Scientist: The target is the transcriptional activator RfaH, of the NusG family, from Methylacidiphilum: MEKRWSEQSFWYCLSIQPKKEKLAVENLKKENIEVFFPQFQYQKIRSRKTSLVLEPLFPGYLFAKFNLYSKLTFVRSTKGVRKVVHFGSSYPVIPDSFIEELRIQFGEEGIKTIRERIDVGSTINIAEGPFQGYSCIVLGFIPAKERVRVLLEWLGRAVQIEVNLKEIAANGLTLFKKDMEMTDR

The starting minibinder is: MKKEIIKLLILLIFFFILYEEYEKKTGNKEKIERVEEIGKKFIRAAENGDEKKAEELLKEAIKIISQ

Structure prediction before any mutation:
């Protein structure tokens, strides 16, 4: 067992029960655990009603900084928290620089206000990185106008992720429209 | 200037999602353990800012998951 775990707090990723993100954040903060939960904020018009909506950048996930040795059991038992993300017995640490970059983009409170949302239904191909060549379907635009929620095919099932729109668009986008062609790069 | 960090974070969250879905749906413990080891290496590569190695490791994990 590494001594740095017993002496230091690190950032970890938490998996959250569906629609329980706010509850989990509230409960963790009440116990003085530092939390970062990046969200977009926008107004939604439904019929004649306008409401303020907060939509997570990473639906079902948020970040918390704590000492794994002393706090793991408390954190994973917190109402709203499904688990602390781990690979077997290993709980990956999220580098501080990743959280710092998210704070730059979303502010210290983690809430970025946007004006509009794009419709779903487009199919795109992720042209860069390890997803290159995989088919995906655009499920929606995260209201920050720079995030796209996408669905990837994996093991005969769809896996939802959110990808920066600029990364998708900047490649002249080899978008895999509905025909799933890979000729555009 | 920091777009590489955001890209690595997106890839990391995607890795978590893929791993979690695979672990739930498969009974193949040997493949799960292989993906776990790749995940540990992926985290180290991401911490070091080694984007190319992180991408290679994610591709390796996807290949195992897709078999």
């Amino acid at each position: 067992m590494e001594k740095r775990w017993s002496e230091q707090s690190f950032w970890y990723c938490l998996s959250i029960q569906p629609k329980k993100e706010k509850l989990a954040v509230e409960n963790l903060k009440k116990e003085n655990i530092e939390v970062f939960f990046p969200q977009f904020q926008y107004q939604k018009i439904r019929s004649r009603k306008t409401s303020l909506v907060l939509e997570p950048l990473f639906p079902g996930y948020l970040f918390a900084k704590f000492n794994l040795y002393s706090k793991l059991t408390f954190v994973r038992s917190t109402k709203g928290v499904r688990k602390v993300v781990h690979f077997g017995s290993s709980y990956p640490v999220i580098p501080d620089s990743f959280i710092e970059e998210l704070r730059i983009q979303f502010g210290e409170e983690g809430i970025k206000t946007i004006r509009e949302r794009i419709d779903v239904g487009s199919t795109i191909n992720i042209a860069e990185g390890p997803f290159q060549g995989y088919s995906c379907i655009v499920l929606g635009f995260i209201p920050a106008k720079e995030r796209v929620r996408v669905l990837l095919e994996w093991l005969g099932r769809a896996v939802q992720i959110e990808v920066n729109l600029k990364e998708i668009a900047a490649n002249g986008l080899t978008l895999f429209k509905k025909d799933m062609e890979m000729t555009d790069r | 200037m920091k777009k590489e960090i955001i890209k690595l974070l997106i890839l990391l969250i995607f890795f978590f999602i893929l791993y979690e879905e695979y672990e739930k749906k498969t009974g193949n413990k040997e493949k799960i353990e292989r993906v776990e080891e790749i995940g540990k290496k992926f985290i180290r590569a991401a911490e070091n800012g080694d984007e190319k190695k992180a991408e290679e490791l994610l591709k390796e994990a996807i290949k195992i998951i897709s078999q």

All structures and effects on binding here are computed estimates, and none has been tested experimentally.

The first round changes the binder's alanine 46 to lysine. Ala46, in helix 2, rests against the target's Phe98. Is that predicted to be harmful or helpful?

Colleague: Harmful, apparently, so the starting design remains the parent. Lys46 hydrogen-bonds to the backbone of the target's Val93, but the binder shifts. Its Leu8 leaves Phe98 and its Leu9 leaves Leu102, though other contacts form. A long, charged side chain probably fits poorly where a methyl group met an aromatic ring.

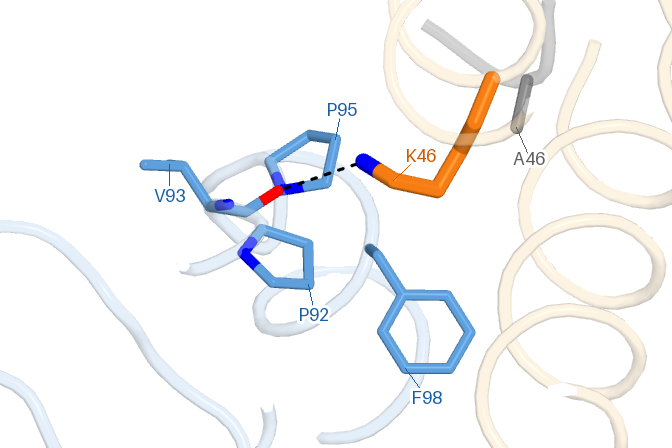
Alanine 46 to lysine near the target's Val93 and Phe98, with the old side chain gray, the new one orange and target residues blue. These views use one predicted model apiece and draw its polar contacts as dashes; the description keeps to bonds found in a majority of the models.

Scientist: Next is glutamate 36 to histidine. Glu36, also in helix 2, lies against the target's Phe87 and hydrogen-bonds to the Gly88 backbone. True or false: the predicted binding falls below the parent's.

Colleague: True, by a wide margin. No reliable binding arrangement emerges. Histidine may be unable to match glutamate's reach and charge beside that target loop.

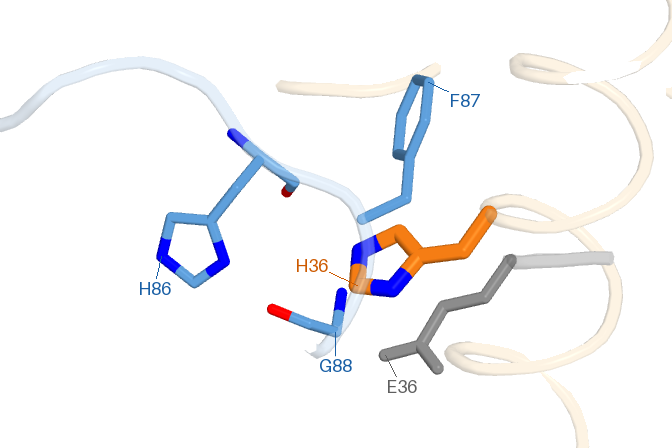
Glutamate 36 to histidine, overlaid on the parent's pose, near the target's Phe87 and Gly88.

Scientist: Now leucine 9 to isoleucine, together with lysine 40 to histidine. Leu9, in helix 1, contacts the target's Phe58, Phe63, Phe98 and Leu102, while Lys40 only grazes Phe87 and Ser90. What does the pair do to the modelled strength of the complex?

Colleague: Strengthens it, and both substitutions enter the parent. The binder moves, with Ile9 keeping Phe58, Phe98 and Leu102 but leaving Phe63. His40 stays peripheral. Isoleucine's branching may suit this hydrophobic patch, but the contacts show no obvious gain, and neither substitution can be credited alone.

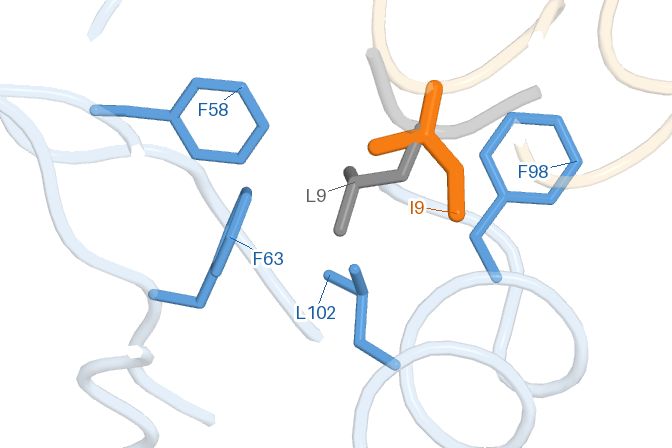
Leucine 9 to isoleucine among the target's Phe58, Phe63, Phe98 and Leu102.

Scientist: Take lysine 2 to glycine with phenylalanine 15 to isoleucine, both in helix 1. Lys2 brushes the target's Glu101, and Phe15 leans on its Phe87. For predicted binding, is this an upgrade or a downgrade?

Colleague: A severe downgrade, with no trustworthy placement on the target. Isoleucine gives up a ring-to-ring contact, and glycine tends to loosen helices, so either could be responsible.

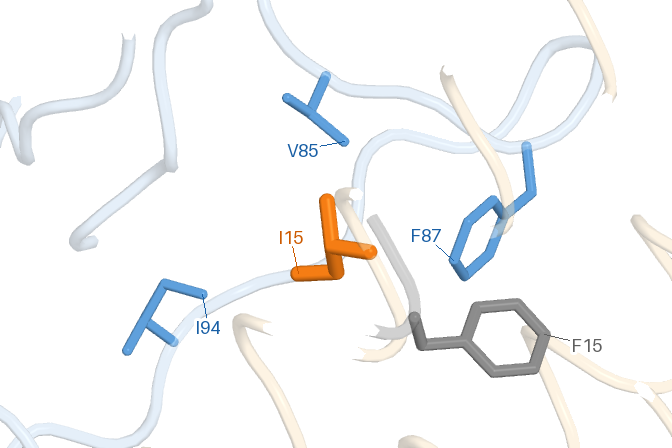
Phenylalanine 15 to isoleucine, overlaid on the parent's pose, near the target's Val85, Phe87 and Ile94.

Scientist: Then comes isoleucine 17 to phenylalanine. Ile17, in helix 1, touches Tyr61 on a target strand. Is modelled binding impaired?

Colleague: Not at all; it's enhanced, and this becomes the parent. Phe17 keeps the Tyr61 contact. As the pose adjusts, the binder's Ile13 also reaches Tyr61, and its Lys2 settles against Glu101. An aromatic partner for the tyrosine plausibly seats the helix better.

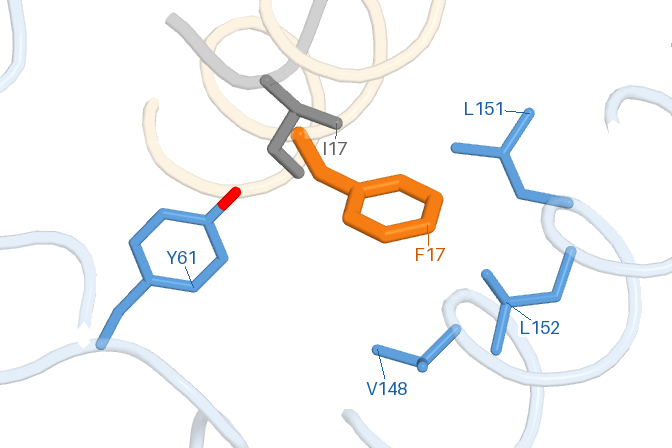
Isoleucine 17 to phenylalanine beside the target's Tyr61.

Scientist: This round changes isoleucine 10 to phenylalanine. Ile10, in helix 1, sits against the target's Phe58. True or false: this strengthens predicted binding.

Colleague: False; it gets much weaker. The binder adopts a different pose, with Phe10 against the target's Leu57, Phe98, Glu101, Leu102, Gln105 and Phe106. The ring may be too bulky for the original arrangement, and extra contacts for one residue need not make a better complex.

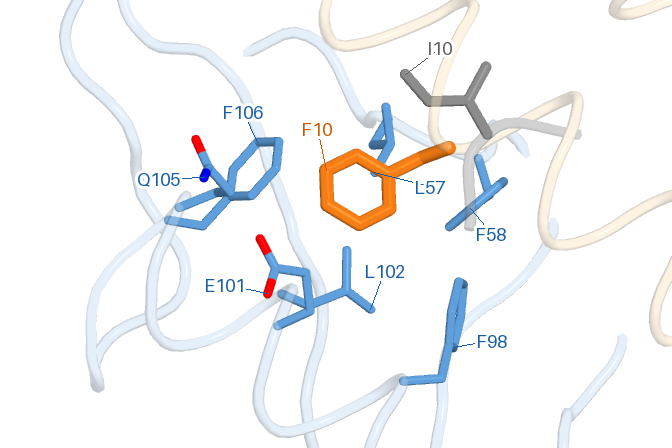
Isoleucine 10 to phenylalanine, with the target's Leu57, Phe58, Phe98, Leu102 and Phe106.

Scientist: Consider glutamate 20 to leucine. Glu20, in helix 1, hydrogen-bonds to the target's Ser15 and Tyr61, lies against Tyr61 and Lys83, and forms a salt bridge with Arg82. Harmful or helpful in the predictions?

Colleague: Very harmful, apparently: the binder has no convincing position on the target. Leucine offers neither hydrogen bonds nor charge, which probably leaves those polar groups without a partner.

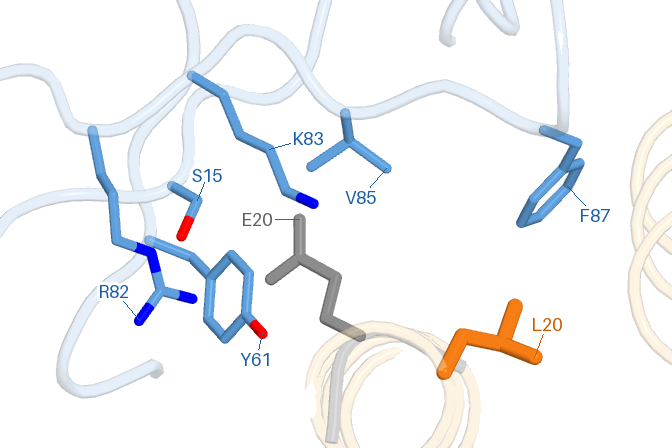
Glutamate 20 to leucine, overlaid on the parent's pose, near the target's Ser15, Tyr61, Arg82 and Lys83.

Scientist: Next, leucine 18 to alanine. Leu18, in helix 1, makes only glancing contact with the target's Leu151. True or false: the variant is expected to bind less well than the parent.

Colleague: True, far less well. The binder shifts, and Ala18 has no persistent contact with the target. So faint an original contact hardly explains the loss; perhaps leucine supports the binder's own fold.

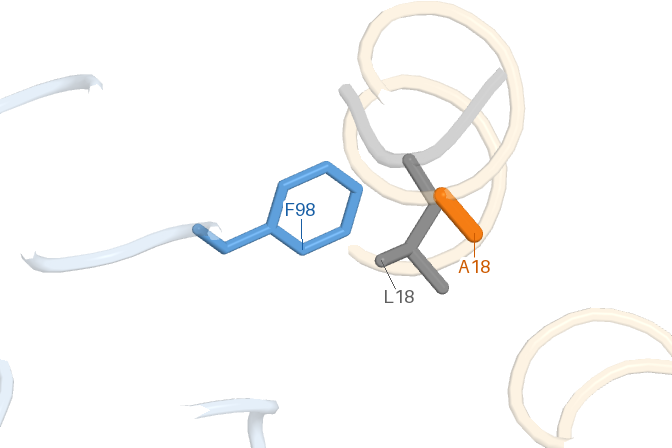
Leucine 18 to alanine, with the old binder overlaid on the new pose and the target's Phe98 drawn.

Scientist: Now lysine 7 to tryptophan, plus glutamate 55 to aspartate. Lys7, in helix 1, skims the target's Leu173, and Glu55, in helix 3, has no lasting target contact. What happens to the computed strength of the complex?

Colleague: It weakens greatly. Neither new residue engages the target consistently. The binder moves, its Glu36 losing Phe87 and its Ala46 losing Phe98. Tryptophan's bulk or aspartate's poorer helix-forming tendency could be at work, but their effects can't be separated.

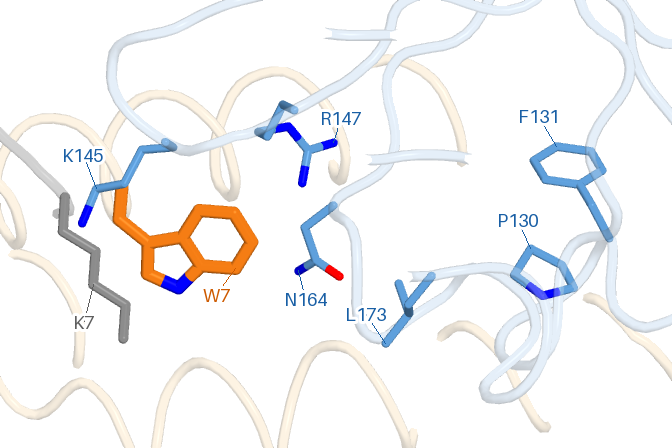
Lysine 7 to tryptophan near the target's Pro130, Phe131 and Leu173.

Scientist: What about glutamate 20 to alanine? The parent's Glu20 still bonds with the target's Ser15, Tyr61 and Arg82. Is that a predicted upgrade or downgrade?

Colleague: A major downgrade, leaving no dependable pose. Since a small side chain fares like leucine, the missing carboxylate is a likelier cause than crowding.

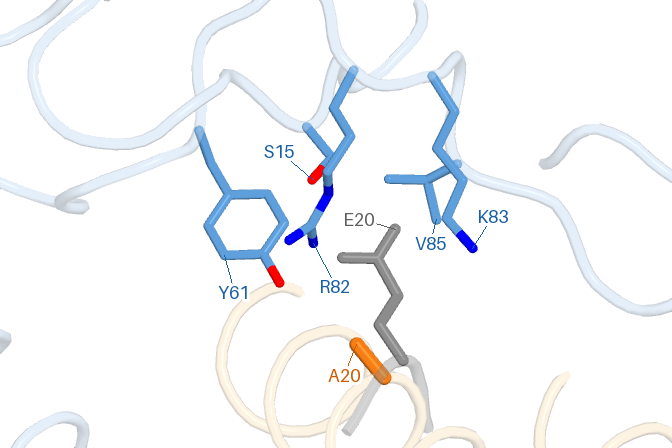
Glutamate 20 to alanine, overlaid on the parent's pose, near the target's Ser15, Tyr61 and Arg82.

Scientist: The next substitution is glutamate 36 to valine. In this parent, Glu36 lies against the target's Phe87. Is predicted binding impaired?

Colleague: Yes, badly, and the binder's placement becomes uncertain. Valine is hydrophobic, but short and a poor helix former. As with histidine, glutamate's reach or charge may be what is missed.

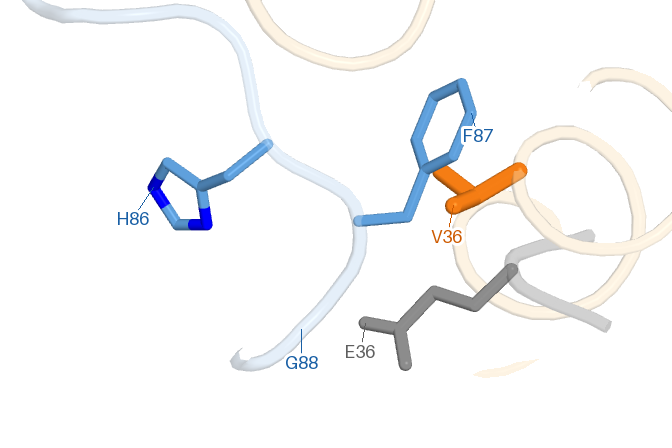
Glutamate 36 to valine, overlaid on the parent's pose, near the target's His86, Phe87 and Gly88.

Scientist: Alanine 46 to lysine comes up on the current parent, where Ala46 still touches the target's Phe98. True or false: it strengthens modelled binding here.

Colleague: False; binding drops sharply, and this time no credible complex forms. That fits the idea that the space beside Phe98 suits a small, nonpolar residue.

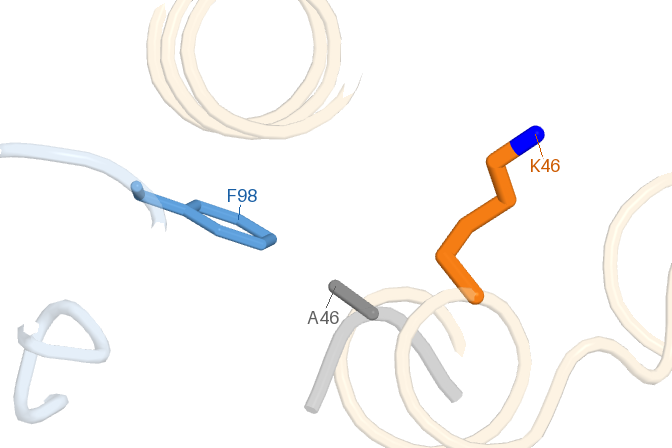
Alanine 46 to lysine, overlaid on the parent's pose, beside the target's Phe98.

Scientist: Then there's isoleucine 13 to methionine. Ile13, in helix 1, meets the target's Phe58, Tyr61 and Phe63. Is the predicted effect harmful or helpful?

Colleague: Helpful, apparently, and it is carried forward as the parent. The pose shifts, and Met13 keeps those aromatic neighbours while also reaching the target's Cys13. Its longer, flexible side chain probably fills the hydrophobic site more completely.

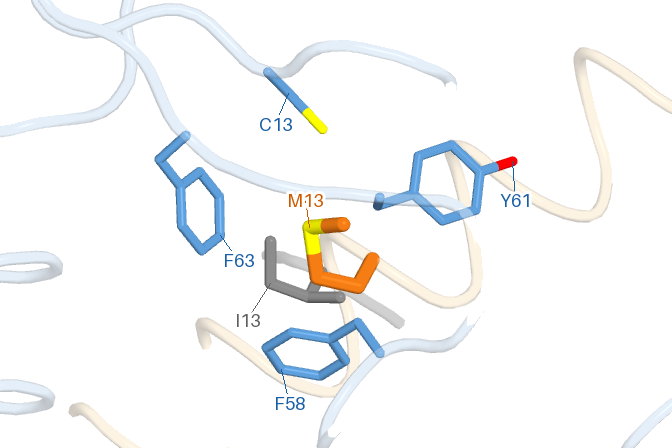
Isoleucine 13 to methionine among the target's Cys13, Phe58, Tyr61 and Phe63.

Scientist: Now isoleucine 43 to methionine. Ile43, in helix 2, rests on the target's Phe87 and Pro92. True or false: the variant is expected to bind less well than the parent.

Colleague: False; it binds about as well, and the parent keeps Ile43. Despite some movement, Met43 touches the same residues. Either hydrophobic side chain seems adequate, with nothing new for the extra length to reach.

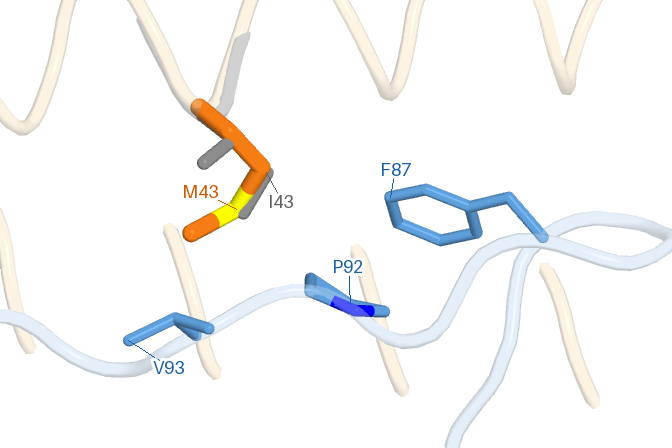
Isoleucine 43 to methionine, with the old binder overlaid on the new pose, near the target's Phe87 and Pro92.

Scientist: This round pairs lysine 3 to glutamate with glutamate 36 to lysine. Lys3, in helix 1, has no regular target partner. Glu36 contacts Phe87 and again hydrogen-bonds to the Gly88 backbone. What does that do to the predicted strength of the complex?

Colleague: Weakens it heavily. In a shifted pose, Glu3 touches the target's Ile114, but Lys36 finds no stable partner and the binder's Ile43 loses Phe87. The earlier results make position 36 the likelier cause, though this pair doesn't isolate it.

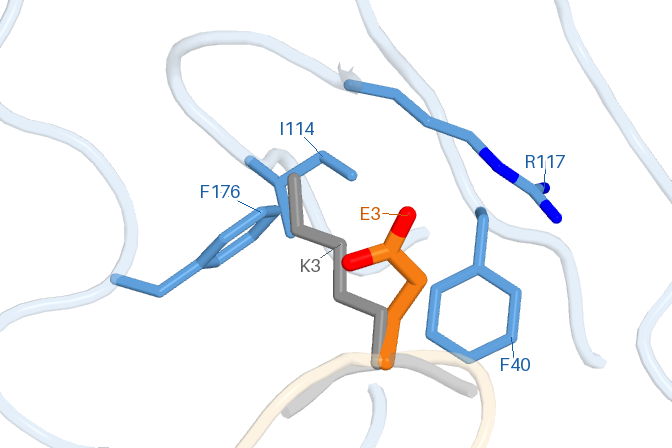
Lysine 3 to glutamate, with the old binder overlaid on the new pose, near the target's Ile114 and Arg117.

Scientist: Next is glutamate 20 to isoleucine. Glu20 now hydrogen-bonds to the target's Ser15 and Tyr61 and lies against Tyr61, without the Arg82 salt bridge. Upgrade or downgrade for computed binding?

Colleague: A large downgrade, with no well-defined pose. Glutamate matters even without that salt bridge, which suggests its hydrogen bonds are important in their own right.

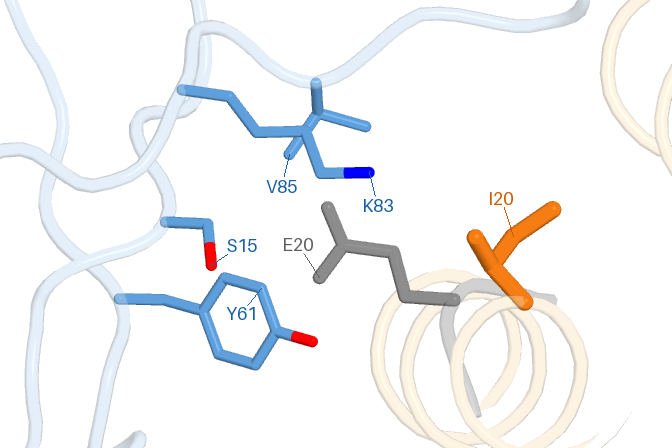
Glutamate 20 to isoleucine, overlaid on the parent's pose, near the target's Ser15 and Tyr61.

Scientist: Take isoleucine 10 to phenylalanine on this parent, where Ile10 still contacts the target's Phe58. Is binding expected to be impaired?

Colleague: Yes, severely. Phe10 keeps Phe58 and adds Leu57, but the binder is displaced. Both rounds with this substitution suggest the ring can't fit without disturbing the wider interface.

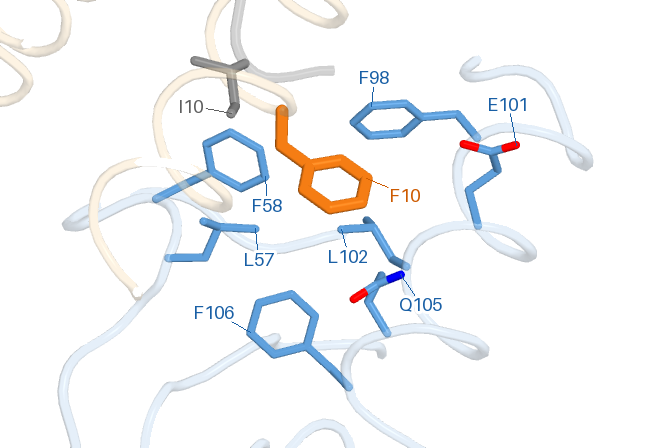
Isoleucine 10 to phenylalanine near the target's Leu57 and Phe58.

Scientist: Now glutamate 20 to leucine, with glutamate 51 to lysine. Glu20 has its hydrogen bonds to the target's Ser15 and Tyr61, while Glu51, in helix 3, makes no sustained target contact. True or false: the pair strengthens predicted binding.

Colleague: False; it is far weaker, and no reliable pose appears. Leucine at 20 did that alone on an earlier parent, so the lost hydrogen bonds could be enough to explain it. The effect of Lys51 is unknown.

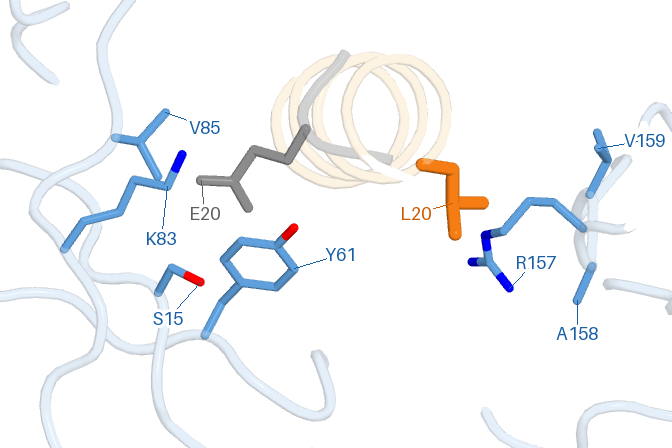
Glutamate 20 to leucine, overlaid on the parent's pose, near the target's Ser15, Tyr61 and Lys83.

Scientist: Which design comes out best overall?

Colleague: The one combining leucine 9 to isoleucine, isoleucine 13 to methionine, isoleucine 17 to phenylalanine and lysine 40 to histidine. It is predicted to bind far better than the start, with a confidently modelled interface.

Its sequence is: MKKEIIKLIILLMFFFFLYEEYEKKTGNKEKIERVEEIGHKFIRAAENGDEKKAEELLKEAIKIISQ

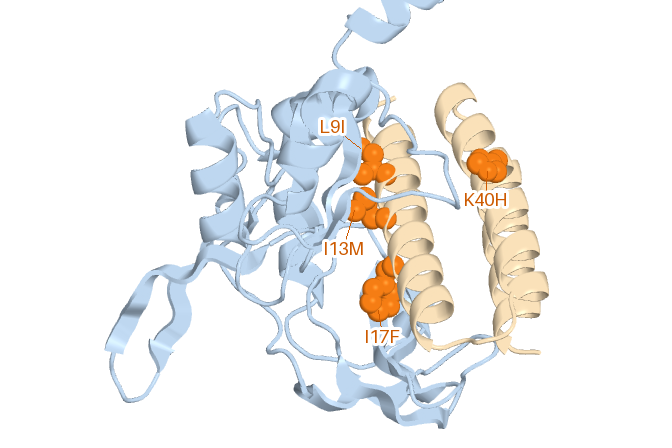
The whole final complex, with the target pale blue, the binder pale orange and side chains that differ from the start as orange spheres.

Scientist: So what does this target want from a binder?

Colleague: The predictions favor a hydrophobic helix fitted to its aromatic surface. The binder's Ile5, Leu8, Ile9 and Leu12 cover the target's Phe98, while Phe15, Phe16 and Tyr19 meet Phe87. Flexible methionine suits position 13, among the target's Cys13, Phe58, Tyr61 and Phe63, and an aromatic ring suits 17, beside Tyr61. Position 43 accepts isoleucine or methionine.

They also favor keeping the binder's Glu20 for the Ser15 and Tyr61 hydroxyls, and its Glu36 beside Phe87 and Gly88. Avoid nonpolar replacements at 20, histidine or valine at 36, a bulky ring at 10, lysine at 46, and trimming Leu18 to alanine, however peripheral it looks.